Designing a nanobody against an actinomycete heme peroxidase

The site on this heme peroxidase from Actinomycetes poses a problem of mixed chemistry. It is a mostly helical surface of alanines and valines, with an isoleucine and a cysteine, interrupted by two aspartates and a histidine. A binder has to cover small nonpolar side chains while accommodating the polar groups beside them. All structures and effects on binding described here are computed estimates, untested by experiment.

Target sequence: MSAGVDVRVDALESALQSDLGDHAQWFRPRRYRDSLALSIIDAIFSTGARYATVENILDRYIAYREAQDGDATGDGAPELLATFAELGSSEAWAQDIGNRRPTSTTPGAPLKAEAVKEAATRLHAAGIATSEDLRVAADCDALHVVKAVWREVPGQRSGFTWSYLLLLAGIPAVQVDGIVATYVARALDVSGDDIDDDLVSELIDQVARRNEWLDTDIPTAIWRAEQRARSSGGR

Starting nanobody: DVQLQASGGGSVQAGGSLRLSCVASQNISDFLYLGWYRQVPGSQRERVALIFRRLIDYAGSVEGRFTISRDNAKNSIYLQMNNLKPEDSAVYYCRAVDGESYWGQGTQVTVSS

Here is the predicted structure of the unmutated complex.
């Protein structure tokens, strides 16, 4: 490792500590890399909710699938849609698996359970059945087209949940949006134009290895902090 | 090694139409992504239209005027360009992706005012 890389790793690690605090306090979601179903549920139910609430929903979905001899960790859109059909409605799904939280505070807003059904329906109709299909879209430089489908789902227009969905699906942070790369450039005191995705990925990986953190810990923590700051309108 | 052969360019008056074709050396059903791009000298190559799975997307500047399509039996990708404007003048390139990215050689479109 060159001396220049060591200095940059130290700079990034120092910025993370200063900006985000102790790693124990970071947002660290469960990893369901091969379950588009769990990723959709997590992404849509996460807004305005404590993560423990989301984890309980995920656990009920997993238990439901286990009771039918299924494996939720491999579920895609078809398996998720089947659970809505079996329970009979989004309302019944909300009662048994999800909760009754709406997608927004607007009167008459659909339930988050309905948004989960709509997301699975629209993605499946577009040819996105699995998390692997999302990774293929990334490899093909086609994520923006799939994002447009996601943004049609009630409550998902801001793109906040889309970026999180992609991170849950195992898409490298540098491909999700520019927020992580911008953060790293700022931590290194260089122009965003002067830093490339390979360097960003290498620095993140080295900080994570040094600290024995998961490969997703840094990107998710940066992303959540930046998205919250942008959503607050500068509070 | 995949080869893409683009054709159908030419000169046309503003308001006219052209149809670009791109023929692949192997089955285009093997590609998950098919697209058309254009480039004017001194500028970055711009995506014009794409097909990914069952999704089709267009650049805002060409939406409603251009149509991308495919014919798997002929291993061909098409760009129908209607109501052409002088600002549509460029070299047009087709692209196909199967994990690797392949480009056609380009075909010149020139629109006179």
């Amino acid at each position: 490792m060159s001396a220049g890389v060591d200095v940059r790793v130290d700079a990034l690690e120092s910025a993370l500590q200063s900006d985000l605090g102790d790693h124990a306090q970071w947002f660290r979601p469960r990893r369901y890399r091969d379950s588009l179903a769990l990723s959709i549920i997590d992404a849509i139910f996460s807004t305005g909710a404590r993560y423990a609430t989301v984890e309980n929903i995920l656990d009920r979905y997993i238990a439901y699938r286990e009771a039918q001899d299924g494996d939720a960790t491999g579920d895609g859109a078809p398996e998720l849609l089947a659970t809505f059909a079996e329970l009979g409605s989004s309302e019944a799904w909300a009662q048994d698996i999800g909760n009754r939280r709406p997608t927004s505070t607007t009167p008459g807003a659909p339930l988050k359970a309905e948004a989960v059904k709509e997301a699975a329906t629209r993605l499946h109709a577009a040819g996105i059945a699995t998390s692997e299909d999302l990774r293929v879209a990334a490899d093909c430089d086609a994520l923006h087209v799939v994002k447009a489908v996601w943004r049609e789902v009630p409550g998902q227009r801001s793109g906040f949940t889309w970026s999180y969905l992609l991170l849950l699906a195992g898409i490298p942070a540098v491909q999700v949006d520019g927020i992580v790369a911008t953060y790293v450039a700022r931590a290194l005191d260089v122009s965003g134009d002067d830093i490339d995705d390979d360097l960003v990925s290498e620095l993140i990986d080295q900080v994570a290895r040094r600290n024995e953190w998961l490969d997703t810990d840094i990107p998710t923590a940066i992303w959540r902090a930046e998205q919250r700051a942008r959503s607050s309108g500068g509070r | 090694d995949v080869q893409l052969q683009a054709s159908g360019g030419g000169s046309v008056q503003a308001g006219g139409s052209l149809r670009l074709s791109c023929v692949a050396s192997q089955n285009i059903s093997d590609f998950l992504y098919l697209g058309w791009y254009r480039q004017v000298p001194g500028s970055q190559r711009e995506r014009v239209a794409l097909i990914f799975r069952r999704l089709i997307d267009y650049a805002g500047s060409v939406e409603g005027r251009f149509t991308i399509s495919r014919d798997n039996a002929k291993n061909s990708i098409y760009l129908q360009m209607n109501n052409l404007k002088p600002e549509d003048s460029a070299v047009y390139y087709c692209r196909a992706v199967d994990g690797e990215s392949y480009w056609g050689q380009g075909t010149q479109v020139t629109v006179s005012s």

Residues are numbered sequentially along each chain, without an antibody numbering scheme. In the starting model, the binder's CDR2 lays F52 against target V136, A137, C140, A142 and V146, and L55 against target A126, V145, V146 and V149, while L50 touches target V145. Binder L32 and Y33 in CDR1 and V97 in CDR3 meet the target between V136 and A142. Salt bridges join binder R53 to target D133 and framework R47 to target D141, and binder R54 and D57 add hydrogen bonds. Each candidate is made from the running best, initially this design.

1. The predicted effect of L32W, Y33P and L55N on binding, judged against the running best, is a reduction. The original residues cover target V136, C140 and A142 from CDR1 and the valine-rich patch around V145 from CDR2, whereas the candidate cannot be placed reliably. Losing an aromatic ring, enlarging its neighbor and offering an amide to a nonpolar patch could each hurt, but their shares cannot be separated. None is kept.

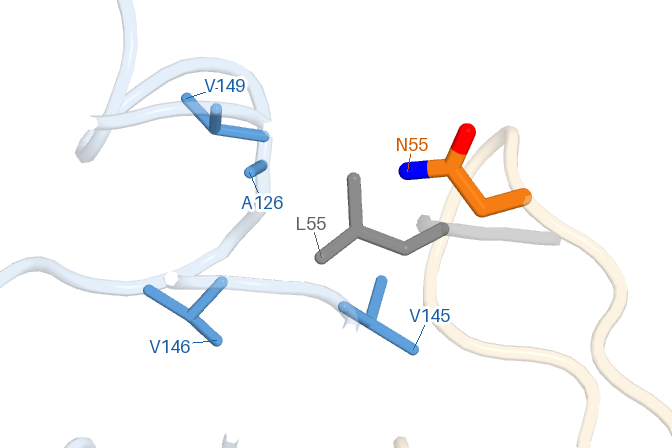
Binder substitution L55N, with the old side chain in gray, the new one in orange, and target A126, V145, V146 and V149 in blue. Each close-up shows one of several predicted models, with close polar atoms joined by dashes; only those that persist from model to model count as bonds in the text.

2. When you put L55F into the binder, predicted affinity for the target holds. Phenylalanine meets the same target residues as leucine: A126, V145, V146 and V149. Nearby, binder R54 gains packing against target A125, while binder F52 loses touch with target V146. The patch seems to accept a larger hydrocarbon without rewarding it, and leucine stays.

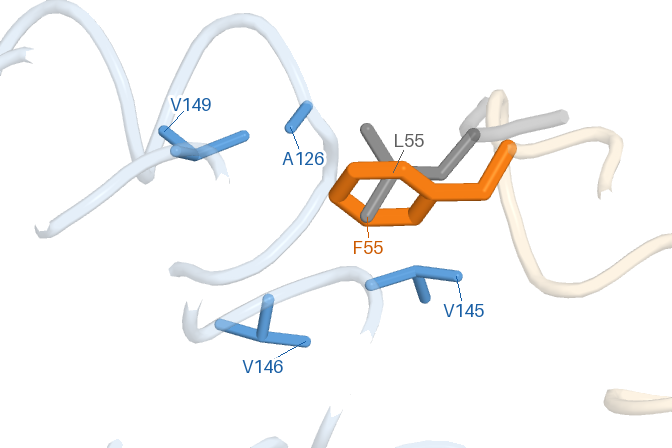
Binder substitution L55F beside target A126, V145, V146 and V149.

3. R54G in the binder is predicted to be on par with the running best. This CDR2 arginine hydrogen-bonds to the backbone of target H124 and A125 and rests against A126, whereas glycine makes no lasting contact. I infer that those interactions bring little net benefit, perhaps because water satisfies the same backbone groups about as well. The running best is unchanged.

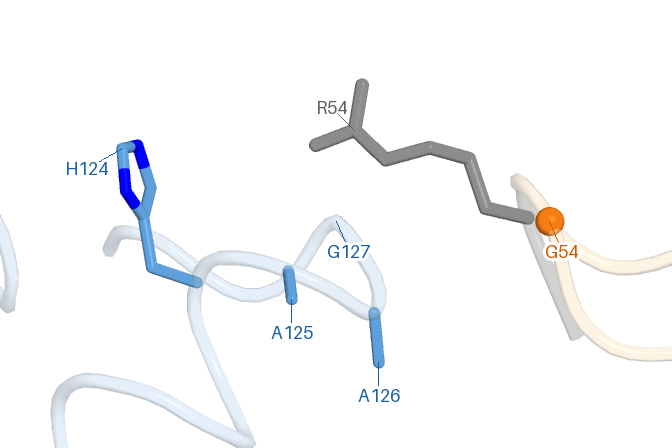
Binder substitution R54G beside target H124, A125, A126 and G127.

4. In the L55Y variant, modeled recognition of the target is far poorer than in the running best. Leucine's fit against target A126, V145, V146 and V149 gives way to a complex with no dependable arrangement. The comparison with phenylalanine is instructive, since tyrosine adds only a hydroxyl. That group probably either overfills the space or has to shed its water among side chains that offer no hydrogen bond in return. Leucine is retained.

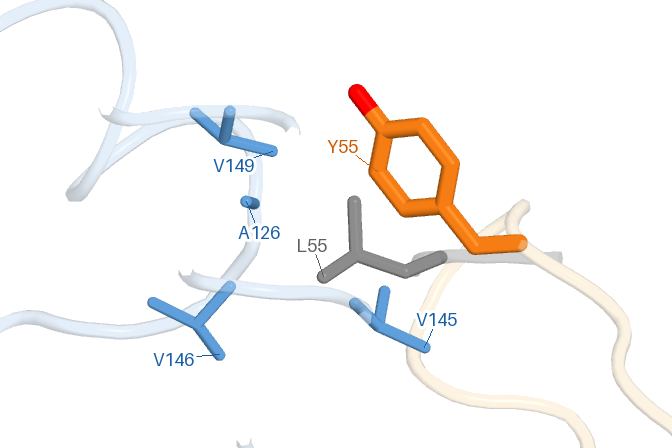
Binder substitution L55Y beside target A126, V145, V146 and V149.

5. The D57G variant is expected to bind the target about as well as the running best. The CDR2 aspartate hydrogen-bonds to target H144 and lies against V145, while glycine only grazes V145. The hydrogen bond therefore looks dispensable, possibly because it barely repays the cost of desolvating a carboxylate. With nothing gained, D57 stays.

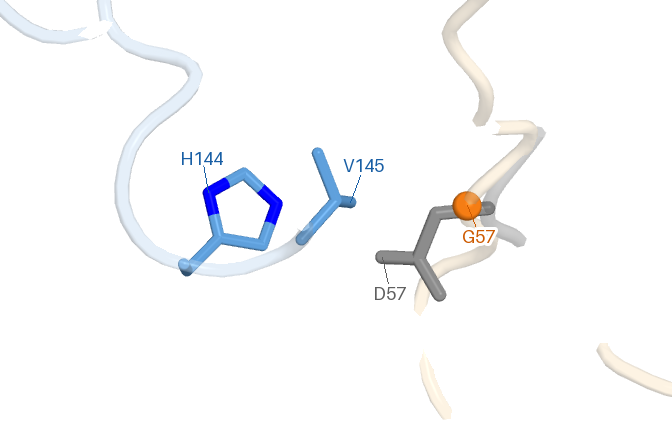
Binder substitution D57G beside target H144 and V145.

6. The computed effect of F52I, L55F and R95Y, judged against the running best, is a large reduction in binding. Beforehand, binder F52 and L55 cover the nonpolar center of the site, and R95 in CDR3 just brushes target D141. Afterward, the binding geometry is uncertain. Because L55F alone is tolerated, suspicion falls on the lost ring at 52, the new tyrosine at 95, or the combination. All three are discarded.

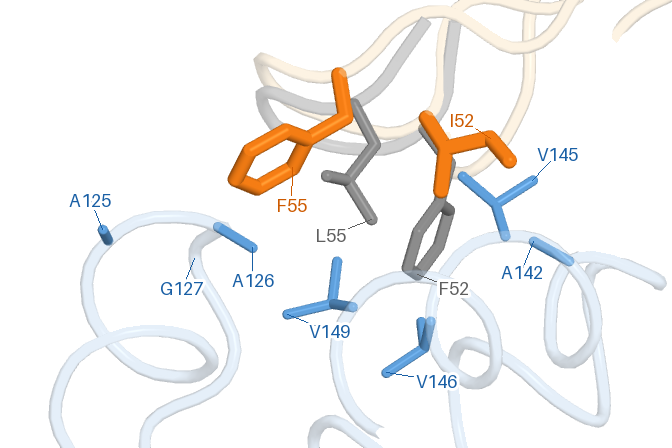
Binder substitutions F52I and L55F, overlaid on the earlier design's pose, with target A126, A142, V145, V146 and V149 among the residues drawn.

7. When you put Y33V, F52T and D98K into the binder, predicted affinity falls steeply. Both aromatic rings normally touch target C140 and A142, while D98 in CDR3 has no stable contact. The candidate finds no convincing position on the target. Short, branched side chains plausibly leave that surface uncovered, although the charge reversal may contribute too. The starting design remains the running best.

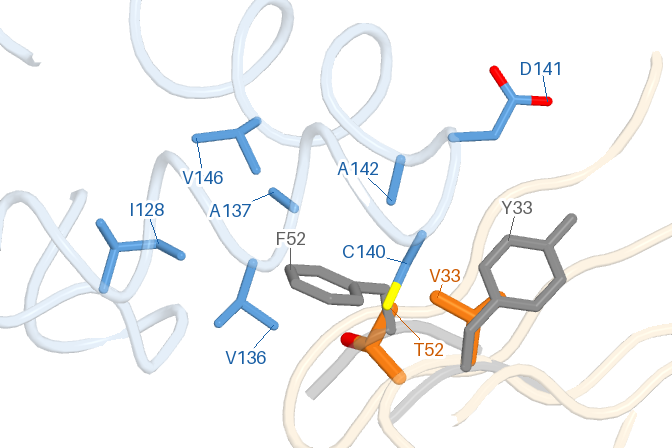
Binder substitutions F52T and Y33V, overlaid on the earlier design's pose, near target I128, V136, A137, C140, D141, A142 and V146.

8. V97I gives what is predicted to be a better binder than the running best. This CDR3 residue leans on target C140 both before and after the substitution, so no new partner explains the gain. Isoleucine keeps valine's branching and adds one carbon, which may fill the space beside the cysteine more snugly. I97 is carried forward.

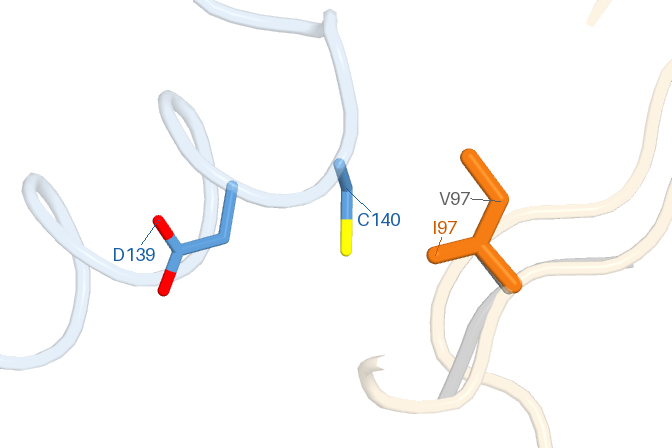
Binder substitution V97I beside target D139 and C140.

9. In the variant with L32M, Y33M and F52V, predicted recognition is much poorer than in the running best. The residues being replaced together cover target V136, A137, C140 and A142, and the new model is too uncertain to assign contacts. All the replacements are hydrophobic, which suggests that this surface needs a particular shape as well as nonpolar character. No single substitution can be blamed, and none is kept.

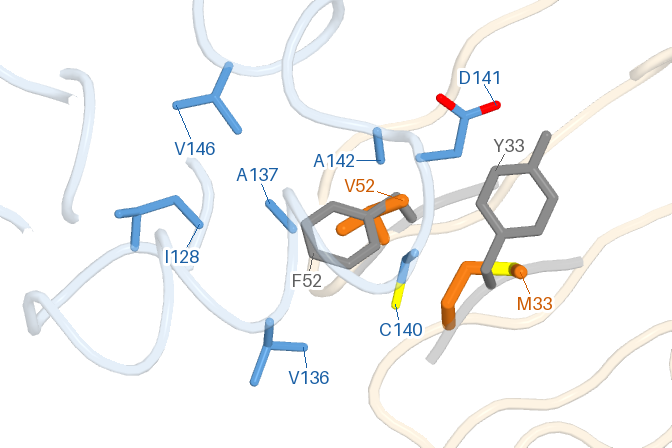
Binder substitutions F52V and Y33M near target I128, V136, A137, C140, D141, A142 and V146.

10. The variant with F52W, L55H and D57N is expected to bind far less tightly than the running best. It alters the ring over target V136, A137, C140 and A142, the leucine on the valine patch and the partner of target H144, and no trustworthy complex results. Since position 57 tolerates glycine, an oversized indole or a polar imidazole seems the likelier trouble, though neither is tested alone. The candidate is dropped.

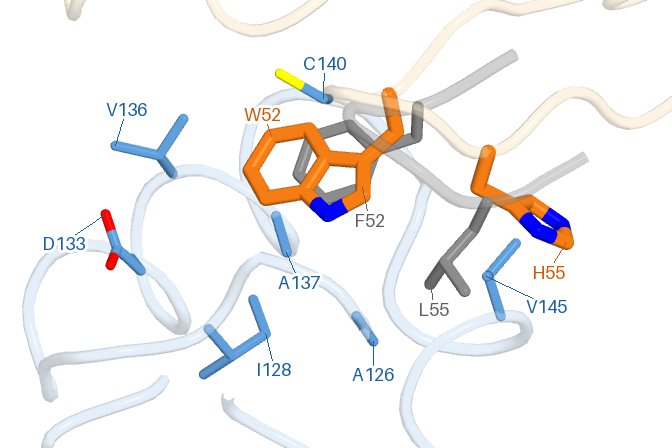
Binder substitutions F52W and L55H near target A126, I128, D133, V136, A137, C140 and V145.

11. The modeled effect of R54V, L55K and I97F, judged against the running best, is a large loss of binding. The old side chains reach target H124 to A126, the valine patch and C140, respectively, but the placement of the new ones is unresolved. Burying lysine's charge among valines would be costly, and phenylalanine may crowd the cysteine. Both explanations remain inferences from a combined change, and the running best stands.

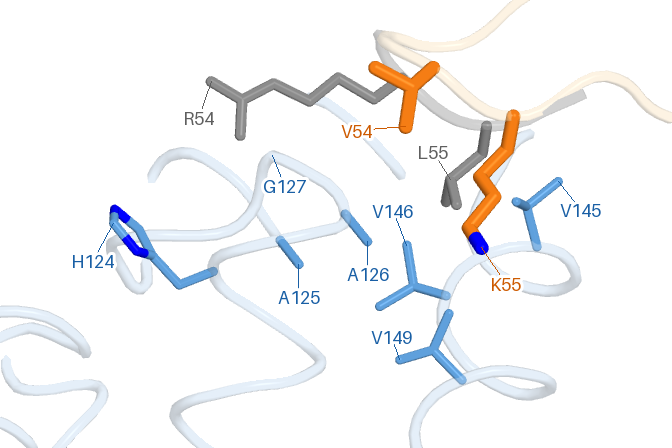
Binder substitutions L55K and R54V near target H124 to G127, V145, V146 and V149.

12. When you put S29P, L32D and R54E into the binder, predicted affinity rises sharply. In CDR1, position 29 has no persistent target contact as either serine or proline, and D32 retains leucine's contact with target V136 but not with C140. E54 still rests on target A126 but gives up the backbone hydrogen bonds to H124 and A125. Elsewhere, binder R53 gains a hydrogen bond to the backbone of target G127, and binder R47 lets go of target H144. Proline may stiffen CDR1, and the new acidic residues may help position R53, but the contacts do not clearly account for so large a gain. The substitutions share the credit, and all are carried forward.

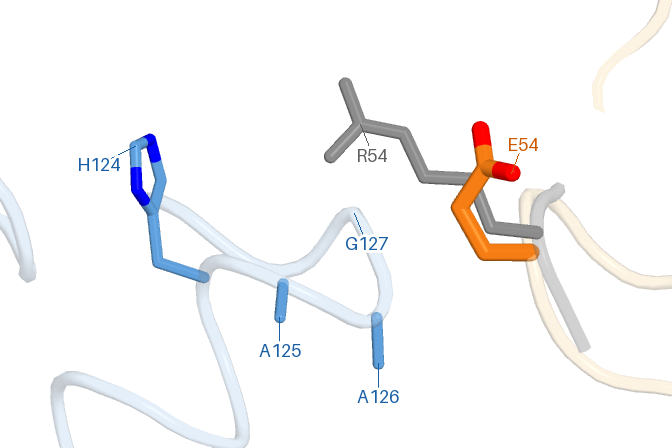
Binder substitution R54E beside target H124, A125, A126 and G127.

13. Y33V gives what is predicted to be a far poorer binder than the running best. Valine still touches target C140, as tyrosine does, but binder F52 loses its own contact with that cysteine. The ring at 33 may thus do two jobs, covering the target and supporting the phenylalanine from CDR2. Tyrosine stays.

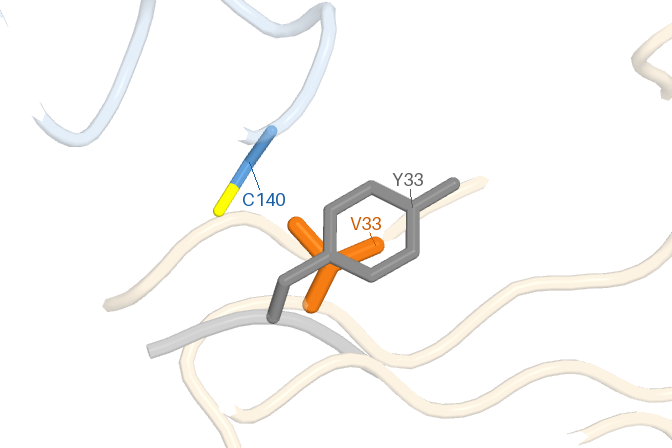
Binder substitution Y33V beside target C140.

14. In the variant with L50E, F52T and L55R, computed recognition is far weaker than in the running best. Both leucines normally touch target V145, and F52 by now spans target I128, V136, A137, C140, A142 and V146. With two charges and a small polar residue in their place, the model settles on no clear binding mode. Stripping CDR2 of its hydrophobic face is the probable cause, and the candidate is set aside.

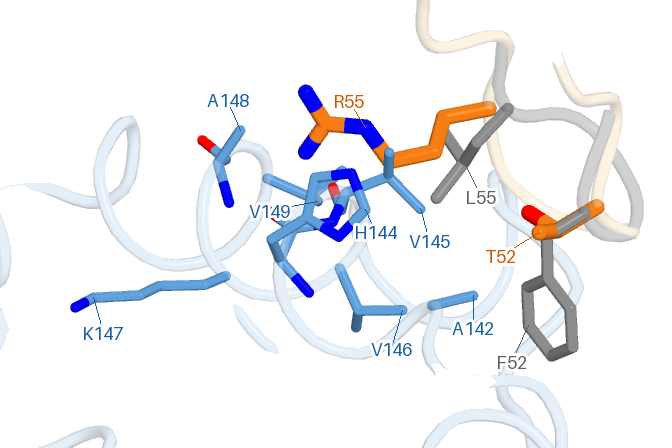
Binder substitutions F52T and L55R, overlaid on the earlier design's pose, near target A142 and H144 to V149.

15. The variant with F52A, R53Y and L55V is expected to bind much less tightly than the running best. It shrinks both central hydrophobic side chains and removes the arginine that pairs with target D133 and hydrogen-bonds to the G127 backbone. Its own contacts cannot be read with confidence. Lost packing and a lost salt bridge are both plausible costs, so the value of R53 by itself remains open. Nothing is carried forward.

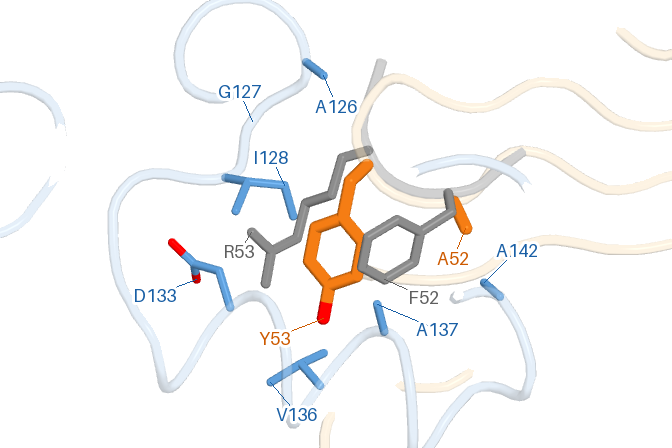
Binder substitutions F52A and R53Y, overlaid on the earlier design's pose, near target A126, G127, I128, D133, V136, A137 and A142.

16. The predicted effect of D57Y on binding, judged against the running best, is a large reduction. Tyrosine lies against target H144 and V145 without aspartate's hydrogen bond, while binder R47 regains its hydrogen bond and packing with H144. Glycine also lacks aspartate's bond and is tolerated in the starting design, so the ring's bulk is the more likely problem, although the contacts alone do not show why. D57 is retained.

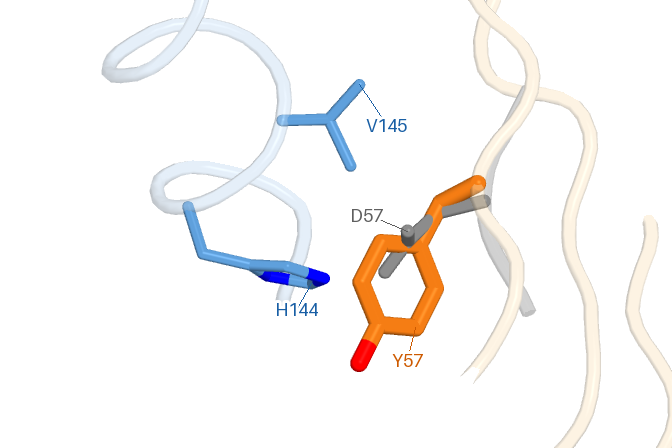
Binder substitution D57Y beside target H144 and V145.

17. When you put Y33F into the binder, predicted affinity holds about level. Phenylalanine sits against target C140 as tyrosine does. Taken with the valine result, this suggests that the ring matters here and the hydroxyl contributes little. The running best keeps its tyrosine.

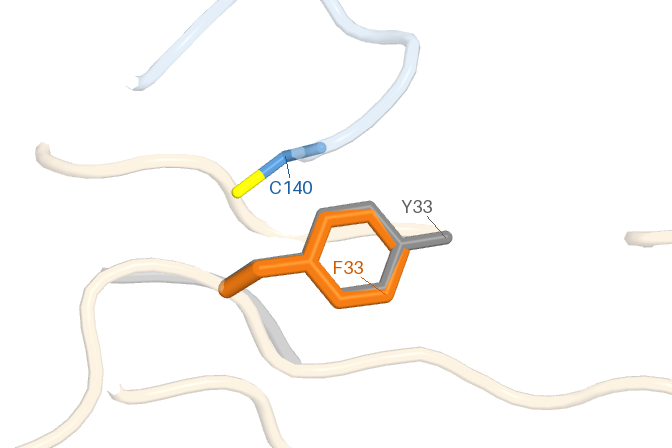
Binder substitution Y33F beside target C140.

The best design overall is candidate 12, which differs from the start by S29P, L32D, R54E and V97I. Its interface is modeled with confidence, and it is predicted to bind far better than the starting nanobody.

Final sequence: DVQLQASGGGSVQAGGSLRLSCVASQNIPDFDYLGWYRQVPGSQRERVALIFRELIDYAGSVEGRFTISRDNAKNSIYLQMNNLKPEDSAVYYCRAIDGESYWGQGTQVTVSS

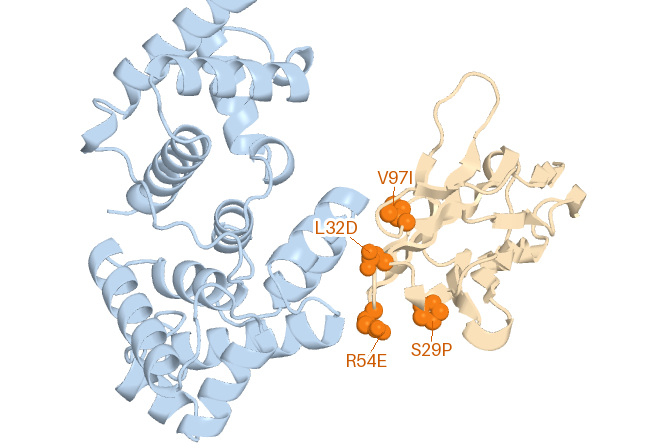
The whole final complex, with the target in pale blue, the binder in pale orange and the side chains that differ from the start as orange spheres.

For this target, the predictions favor a closely fitted hydrophobic center built on binder positions 33, 52 and 55. Position 33 does best with an aromatic ring against target C140, either tyrosine or phenylalanine. Position 55 takes leucine or phenylalanine against target A126 and the neighboring valines. Phenylalanine is the safest choice at 52, since every candidate replacing it fares much worse, although always alongside other substitutions. Beside this center, isoleucine is preferred to valine at binder position 97, and the best design retains L50 against target V145.

Around the edge, that design keeps the salt bridges from binder R47 and R53 to target D141 and D133, though neither is tested in isolation. The predictions favor binder P29, D32 and E54 as a set, and place little value on the original hydrogen bonds from positions 54 and 57. They argue against valine at 33, against tyrosine at 55 or 57 and, less directly, against putting any polar or charged side chain on the target's valine patch.